# Replacements in an antibody Fv against an Escherichia adhesin biosynthesis regulator

Target sequence: MPASLSNEHFWMLIEISPVYSEKMIRALRDFLVLGKERKKICELHNVSLSYFSVALGRISHVNEIVSSLTTYYCSDNSINS

Starting Fv: VH: QVQLVQSGAELKKPGSSVKVSCKASGYTFTEYSINWVKQAPGQGLEWIGRIFTEYDITHYNQDFKDKATLTVDKSTNTAYMELSSLRSEDTAVYYCARTDDDSLADWGQGTLVTVSS VL: DIQMTQSPSTLSASVGDRVTITCKASENIYNVLSWYQQKPGKAPKLLIYGASNLQTGVPSRFSGSGSGTDFTLTISSLQPDDFATYYCGQGYSEPTTFGQGTKVEVK

Predicted starting complex, target first:
Amino acid sequence: MPASLSNEHFWMLIEISPVYSEKMIRALRDFLVLGKERKKICELHNVSLSYFSVALGRISHVNEIVSSLTTYYCSDNSINS
Amino acid sequence: QVQLVQSGAELKKPGSSVKVSCKASGYTFTEYSINWVKQAPGQGLEWIGRIFTEYDITHYNQDFKDKATLTVDKSTNTAYMELSSLRSEDTAVYYCARTDDDSLADWGQGTLVTVSS
Amino acid sequence: DIQMTQSPSTLSASVGDRVTITCKASENIYNVLSWYQQKPGKAPKLLIYGASNLQTGVPSRFSGSGSGTDFTLTISSLQPDDFATYYCGQGYSEPTTFGQGTKVEVK
Repeated sequence: MPASLSNEHFWMLIEISPVYSEKMIRALRDFLVLGKERKKICELHNVSLSYFSVALGRISHVNEIVSSLTTYYCSDNSINS
Repeated sequence: QVQLVQSGAELKKPGSSVKVSCKASGYTFTEYSINWVKQAPGQGLEWIGRIFTEYDITHYNQDFKDKATLTVDKSTNTAYMELSSLRSEDTAVYYCARTDDDSLADWGQGTLVTVSS
Repeated sequence: DIQMTQSPSTLSASVGDRVTITCKASENIYNVLSWYQQKPGKAPKLLIYGASNLQTGVPSRFSGSGSGTDFTLTISSLQPDDFATYYCGQGYSEPTTFGQGTKVEVK
């Protein structure tokens, strides 16, 4: 989903994600934060479309897991509230 | 032309700290990370970490996360590395280097930090 | 961490020789491999990026090949300026890691 993240949200995901090369990190930001076109992004950063698609799937999955984890951090499991 | 100019050599006592500067020119500072690399006398290259200059995002080699602190001043296009609690094994030449195309494409001239009692 | 192993550690050669240095990664780094040259008292200089791409200003006698885990730097005809230490480095994942170096010295 292009332009789906704020810049701060993106960098937080990178910090906890599987390690990516710097080219891939910048390519992912162009798509997820700035909403640039996939083919142009891959051309500009010299990364393959297939590798970009894999990397995009990985960071999207991390985001989904983080979303699922919110119930463990946003609820008070130690006391009744 | 891309150029990275580092601050001069430092002679320090054990337990002190040092801050090395790396002034960048010839490119858009915020578009590329700055890396720091250690080379002890007669040794190879060891990556300390990098800073993504646009947002002050730092990624450290685990071996250096309690030793080095990376910062930037975007108004002067200058990256800094501070080494704390200096010990004799911190004696080395320290390089800054700009990442381009997943490689360390441009290097500063190096800063010799000598730690002796 | 991805370990990078260079071979040989030291190489004696004469001007005109074909020189080959190898670098092995402990896991797949695709083509995200660079070669650097360093002379005493000087900063490293990028020669090859992306395993096989020649950096601007680097003589064409330098070439790189390989992918995955096995990589090679070749100097087709060694020149006096080429006596130096050579390092491979990977940019695929953090921490960025380097080979231990190969010193190319006069026979």

The target was an Escherichia protein of the adhesin biosynthesis transcription regulatory family. Every structure and binding effect described here was computed, not measured. Numbering is sequential along each chain. Binder residues are marked VH or VL, and unmarked residues belong to the target.

The site centred on S21, E22 and K23, where a loop ran into a helix. In the starting design, VH S33, VH R50 and VH T99 surrounded E22, VH D101 paired with K23, and VH D102 hydrogen-bonded to S21 and the backbone beyond it. CDR-H2 covered W11, while CDR-L3 lay against V19.

A script chose the replacements. Each variant was made from, and compared with, the best design up to that point, called the reference.

## VH S33Q + VL S93L

VH S33 hydrogen-bonded to E22 through both backbone and side chain, and VL S93 rested against V19. Built from the starting design, the variant was predicted to be by far the weaker binder.

It could not be placed reliably on the target. Glutamine may have been too long for the space beside E22, although the VL replacement could also have contributed.

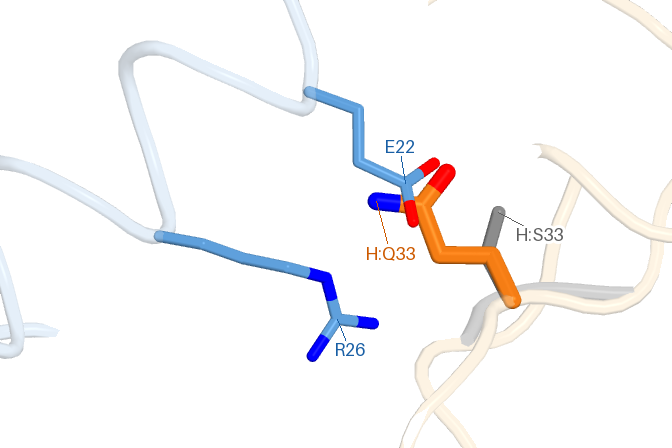
VH S33Q near E22 and R26, overlaid on the reference pose, with the old side chain gray, the new one orange and target residues blue. Dashes in these pictures mark polar contacts in a single prediction; the text goes by what most predictions agree on, which may be fewer bonds.

## VH F52L + VH Y55L

VH F52 lay against W11 and E22. VH Y55 contacted N7, W11 and R29, with hydrogen bonds to N7 and R29. The prediction flagged a possible large loss of affinity.

No dependable binding mode emerged. Removing both rings at once may have left W11 too poorly covered, and leucine could not supply the tyrosine's hydrogen bonds.

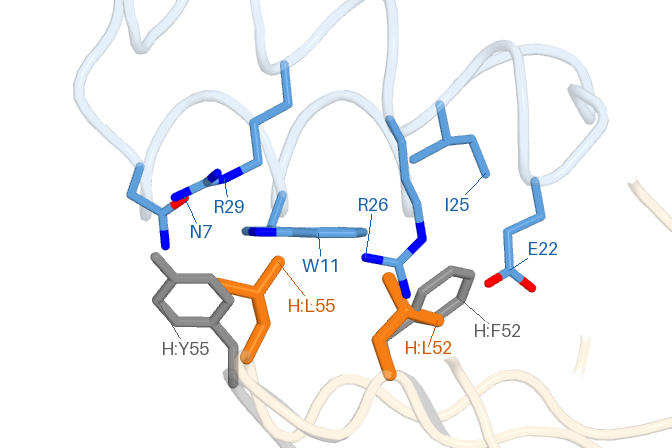
VH F52L + VH Y55L on the reference pose, with N7, W11, E22, I25, R26 and R29.

## VH Y32A + VL E94S

VH Y32 only grazed E22 and R26, while VL E94 sat against V19. Placed in the reference, the pair shifted predicted binding favorably and was carried forward.

VH A32 remained peripheral. VL S94 met P18 and formed a backbone-to-backbone hydrogen bond with it. VH H59 also gained contact with P18, and VL Y92 with Y51, though the VH R50 salt bridge to E22 and the VH Y55 hydrogen bond to R29 were lost. The smaller serine plausibly let CDR-L3 settle against the target loop, but neither replacement was tested alone.

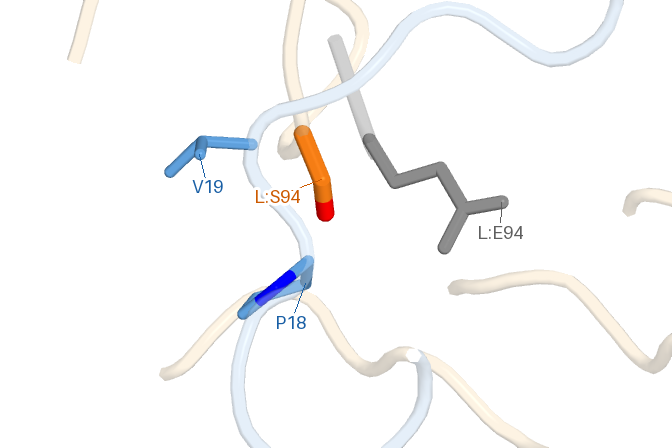
VL E94S beside P18 and V19.

## VH D102H + VL S94W

VH D102 nestled against S21 and K23, hydrogen-bonding to S21 and the backbone of E22 and K23. VL S94 held P18. This variant was modelled as a much weaker binder than the reference.

Its position was uncertain. Aspartate suits the exposed backbone amides at the start of a helix, a role histidine probably filled poorly. Tryptophan may also have crowded P18.

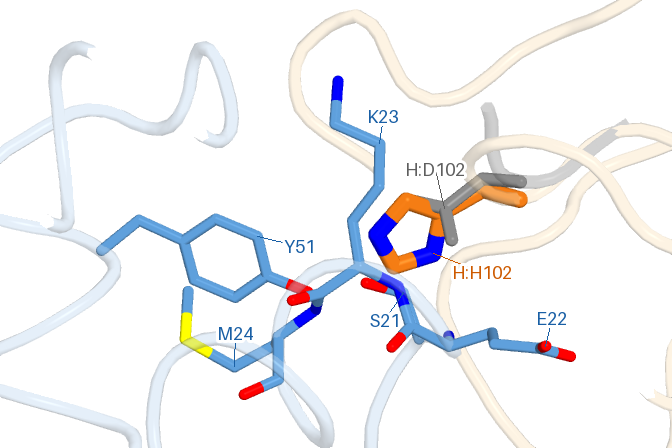
VH D102H on the reference pose, with S21, E22, K23, M24 and Y51.

## VH E31H + VH F52Y

VH E31 by now made only glancing contact with E22 and R26, whereas VH F52 pressed against W11, E22 and I25. The pair was flagged as possibly neutral for predicted affinity, and the reference stayed.

Both new residues kept the contacts of the old ones. Tyrosine preserved the ring, and its hydroxyl apparently found no useful partner.

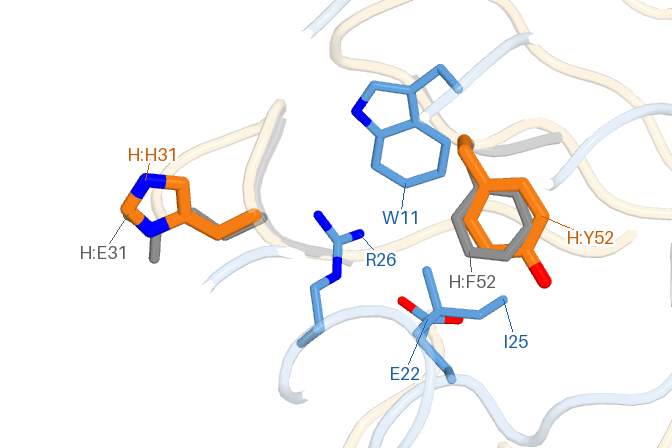
VH E31H + VH F52Y with W11, E22, I25 and R26.

## VH F52V + VH H59N

VH F52 contacted W11, E22 and I25. VH H59 leaned on P18 and hydrogen-bonded to the I14 backbone. In the reference, these replacements shifted computed binding sharply for the worse.

The model gave no trustworthy arrangement. Both side chains became shorter, so valine may have fallen short of W11, and asparagine of I14 and P18.

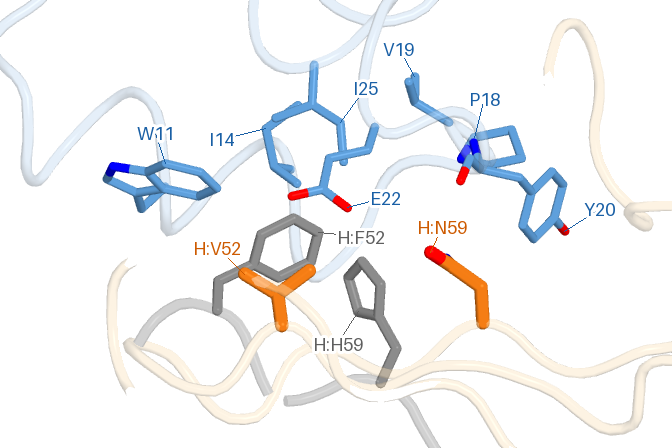
VH F52V + VH H59N amid target residues including W11, I14, P18 and E22.

## VH I57Q + VL Y92R

VH I57 touched W11 and E15. VL Y92 lay against Y51, hydrogen-bonded to R58 and shared a backbone hydrogen bond with S21. The variant was predicted to be the stronger binder and became the reference.

VH Q57 retained only W11. VL R92 kept the S21 bond, rested on V19 and added hydrogen bonds to the backbone of V19 and Y20. VH F52 reached R26 and VH Y55 reached R29, while VH H59 and VL S94 lost their packing against P18. Closer pairing with the loop may have outweighed the repulsion between VL R92 and nearby R58, though the VH replacement's share was unknown.

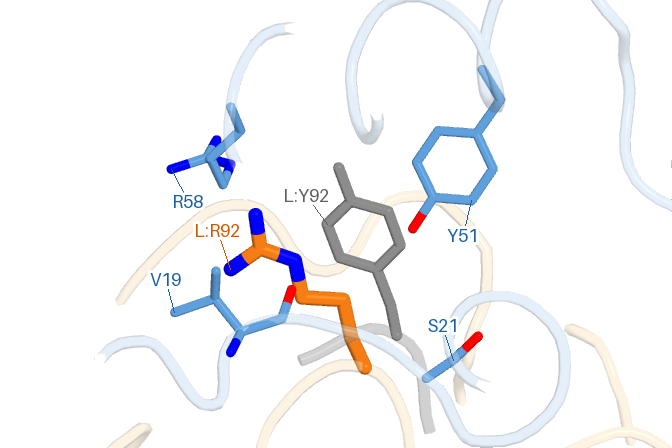
VL Y92R with V19, S21, Y51 and R58.

## VH Y55W + VH D102A

VH Y55 lay against W11 and R29, and VH D102 bonded to the stretch from S21 to K23. The calculation flagged a possible steep drop in affinity.

No clear pose was found. Alanine could make none of the aspartate's side-chain hydrogen bonds, a likely cost, and tryptophan may have been too bulky beside W11.

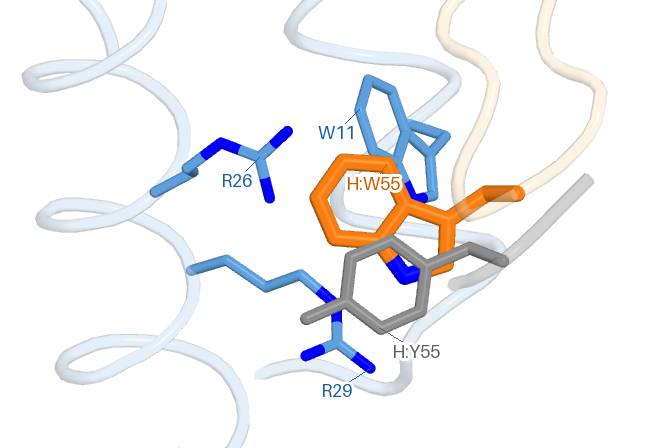
VH Y55W with W11, R26 and R29.

## VH S33H + VL Y30L

VH S33 hydrogen-bonded to E22, and VL Y30 contacted Y51. Introducing the pair moved predicted binding in a strongly unfavorable direction.

The complex was too uncertain to read contacts from. As with glutamine, a larger residue at VH 33 may have pushed E22 away from its partners. The effect of the VL replacement could not be separated.

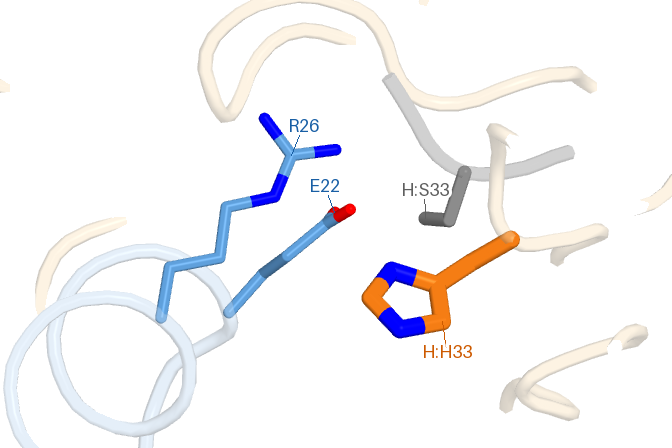
VH S33H beside E22 and R26.

## VH D101P + VH D102N

VH D101 formed a salt bridge with K23, next to the hydrogen bonds from VH D102 to S21, E22 and K23. The resulting variant was expected to bind far more weakly than the reference.

It had no reliable placement. Both negative charges near K23 were gone, and proline may have distorted CDR-H3. Asparagine's similar shape was evidently not enough in this combination.

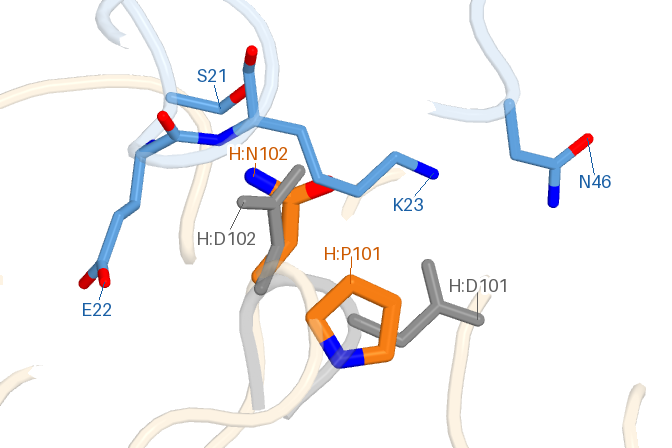
VH D101P + VH D102N on the reference pose, with S21, E22, K23 and N46.

## VH D102Y + VL S93W

VH D102 gripped S21 through K23, while VL S93 merely brushed P18, V19 and Y20. Modelling flagged a possible major loss of affinity.

The Fv shifted on the target. VH Y102 lay along V19, Y20 and S21 and bonded to the S21 backbone, and VL W93 met P18. R26 gained hydrogen bonds from the backbone of VH T30 and VH E31 and a salt bridge with VH E54, but lost VH F52. The VH T99 bond to E22 and the VH D101 bridge to K23 also disappeared. The new contacts apparently could not make up for the loosened hold on E22 and K23.

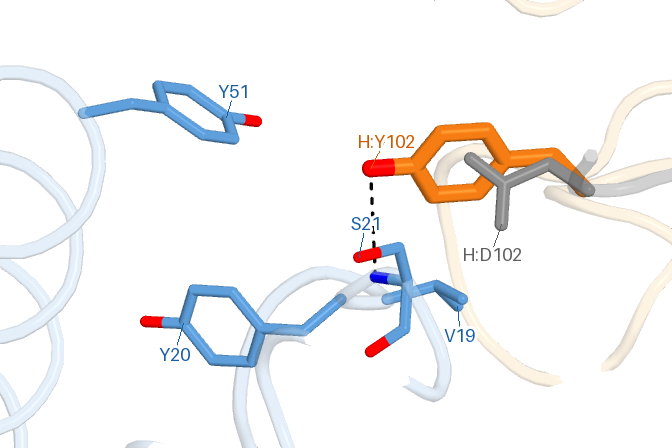
VH D102Y with V19, Y20, S21 and Y51, the reference binder overlaid on the new pose.

## VH T30Q + VH S33K + VH R50F + VH E54W

VH S33 bonded to E22. VH T30 skimmed R26, VH R50 skimmed Y20, E22 and I25, and VH E54 had no lasting contact. Together, the replacements shifted modelled binding very unfavorably.

No convincing pose resulted. Lysine offered a charge complementary to E22 but probably lacked room at VH 33, although any of the other changes could have mattered.

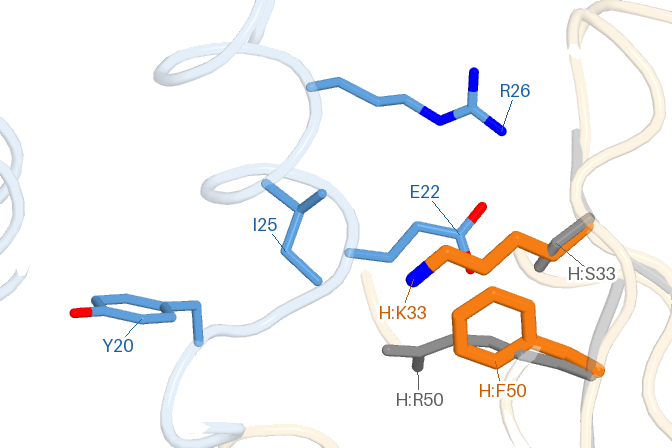
VH S33K + VH R50F on the reference pose, with Y20, E22, I25 and R26.

## VH F52Q + VL S93R

VH F52 covered W11, E22, I25 and R26, and VL S93 lightly touched P18 through Y20. The variant was computed to be much the weaker binder.

Its binding mode was unresolved. Polar glutamine was probably a poor match for W11 and I25, and a second arginine beside VL R92 may have added repulsion.

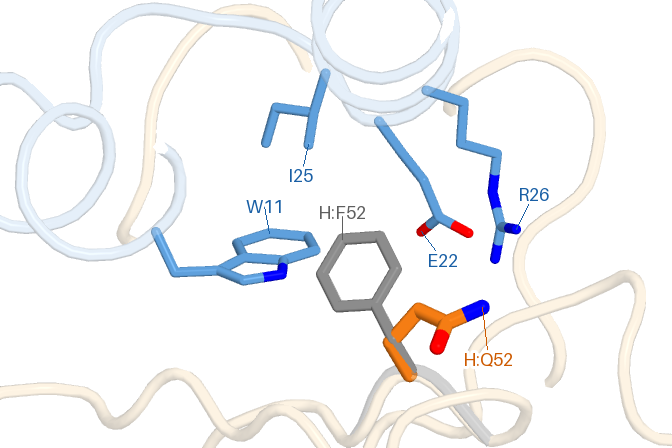
VH F52Q on the reference pose, with W11, E22, I25 and R26.

## VH A32Y + VH Q57I + VH D101T + VL R92Y

Three replacements restored starting residues, and the fourth changed VH D101, the salt-bridge partner of K23. VH A32 grazed E22 and R26, VH Q57 touched W11, and VL R92 bonded to the backbone from V19 to S21. The prediction flagged a possible affinity loss.

VH T101 scarcely reached K23, and VL Y92 kept only the S21 bond. VH Y32 stayed marginal, VH I57 still touched W11, and VL S93 gained contact with V19. The missing salt bridge, the missing loop bonds or both could explain the result.

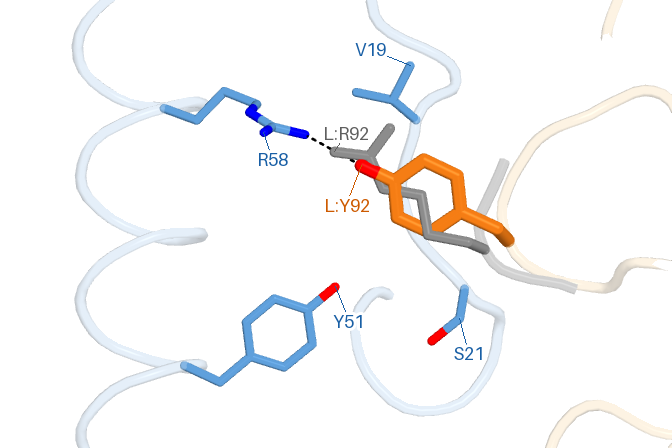
VL R92Y with V19, S21, Y51 and R58.

## VH Y55G + VH D101G

VH Y55 rested on W11 and R29, and VH D101 paired with K23. Placing both glycines in the reference changed predicted binding greatly for the worse.

The Fv could not be positioned with confidence. Glycine removed side chains at two separate parts of the interface and may also have made both loops too flexible.

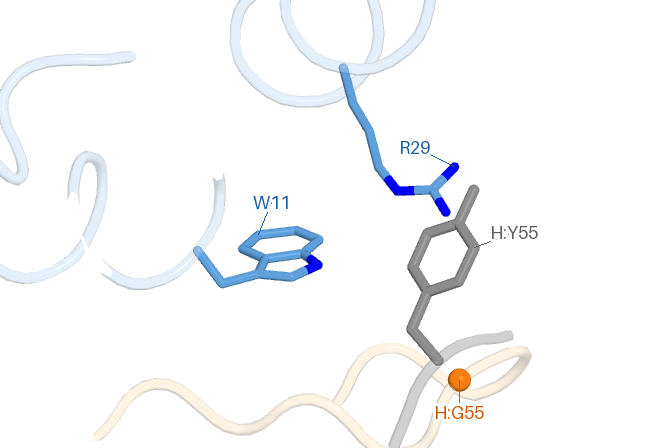
VH Y55G on the reference pose, with W11 and R29.

## VH S33H + VH E54Q

VH S33 held E22, whereas VH E54 had no consistent target partner. This variant was predicted to bind far more weakly than the reference.

Again no dependable pose emerged. Since the change at VH 54 was mild and outside the steady contacts, crowding by histidine at VH 33 was the likelier cause.

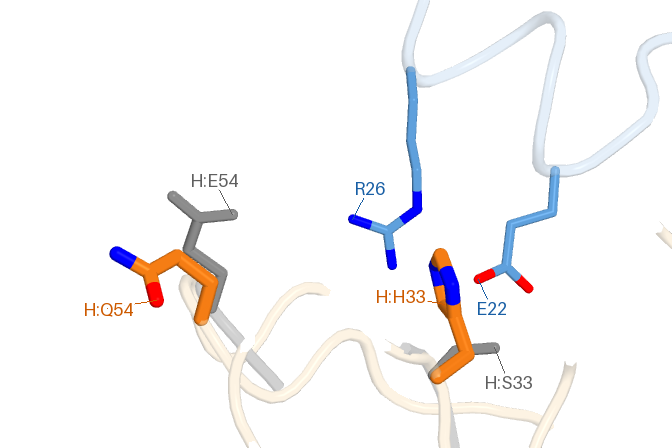
VH S33H + VH E54Q on the reference pose, with E22 and R26.

## VH F52L + VH T99V + VL Y30G + VL V32I

VH F52 contacted W11, E22, I25 and R26, and VH T99 touched and hydrogen-bonded to E22. VL Y30 lay against Y51, and VL V32 brushed S21. The set was flagged for a possible gain in predicted affinity and became the reference.

VH L52 kept W11 and E22, and VH V99 touched E22 without the hydrogen bond. VL G30 had no steady contact, and VL I32 only grazed S21 and Y51. Elsewhere, VH R50 regained its salt bridge with E22 and VH D101 bonded to N46. VL R92 bonded to Y51, giving up its V19 packing and Y20 bond.

Smaller side chains may have let these polar contacts form, but no single replacement could be credited. Leucine was tolerated at VH 52 here, suggesting that its earlier result reflected VH Y55L or the different background.

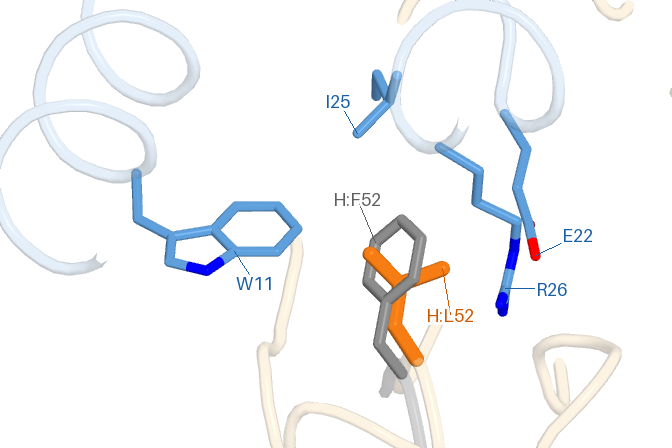
VH F52L with W11, E22, I25 and R26.

## VH R50K + VH Y55D + VH D102F + VL S94D

VH R50 paired with E22, VH Y55 covered W11 and R29, VH D102 bonded to S21 through K23, and VL S94 bonded to the P18 backbone. In the new reference, the replacements shifted computed binding very unfavorably.

No reliable complex was obtained. Losing the carboxylate at VH 102 and putting a charge beside W11 were plausible causes among the four changes.

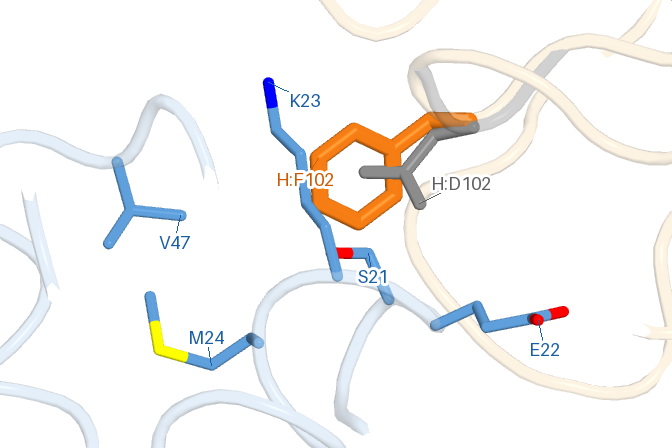
VH D102F on the reference pose, with S21, E22, K23, M24 and V47.

## The final design and what the predictions favored

Best design overall: VH: QVQLVQSGAELKKPGSSVKVSCKASGYTFTEASINWVKQAPGQGLEWIGRILTEYDQTHYNQDFKDKATLTVDKSTNTAYMELSSLRSEDTAVYYCARVDDDSLADWGQGTLVTVSS VL: DIQMTQSPSTLSASVGDRVTITCKASENIGNILSWYQQKPGKAPKLLIYGASNLQTGVPSRFSGSGSGTDFTLTISSLQPDDFATYYCGQGRSSPTTFGQGTKVEVK

It carried VH Y32A + F52L + I57Q + T99V and VL Y30G + V32I + Y92R + E94S. It was predicted to bind far better than the start, with moderate confidence in the modelled interface.

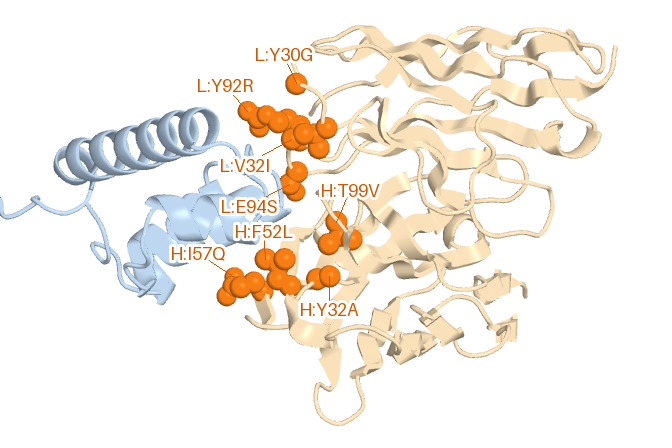
The final complex, with the target pale blue, the binder pale orange and side chains that differ from the start as orange spheres.

Because replacements always came in groups, the preferences at single positions are inferences. The predictions favored a compact polar hold on S21, E22 and K23. That meant a small serine at VH 33 and arginine at VH 50 for E22, aspartate at VH 101 for K23 and N46, and aspartate at VH 102 for the start of the helix. VH 99 accepted threonine or valine.

Around W11, they favored tyrosine at VH 55 and a sizeable, mostly nonpolar residue at VH 52, where phenylalanine, tyrosine and leucine each served in some background. VH 57 accepted isoleucine or glutamine. Along the loop from P18 to S21, they favored backbone hydrogen bonds from CDR-L3, with arginine at VL 92 and serine at VL 94.

The changes to avoid were enlarging VH S33, replacing VH D102 or VH Y55, removing the charge of VH D101, and putting valine or glutamine at VH 52. Every variant containing one of these was predicted to bind more weakly.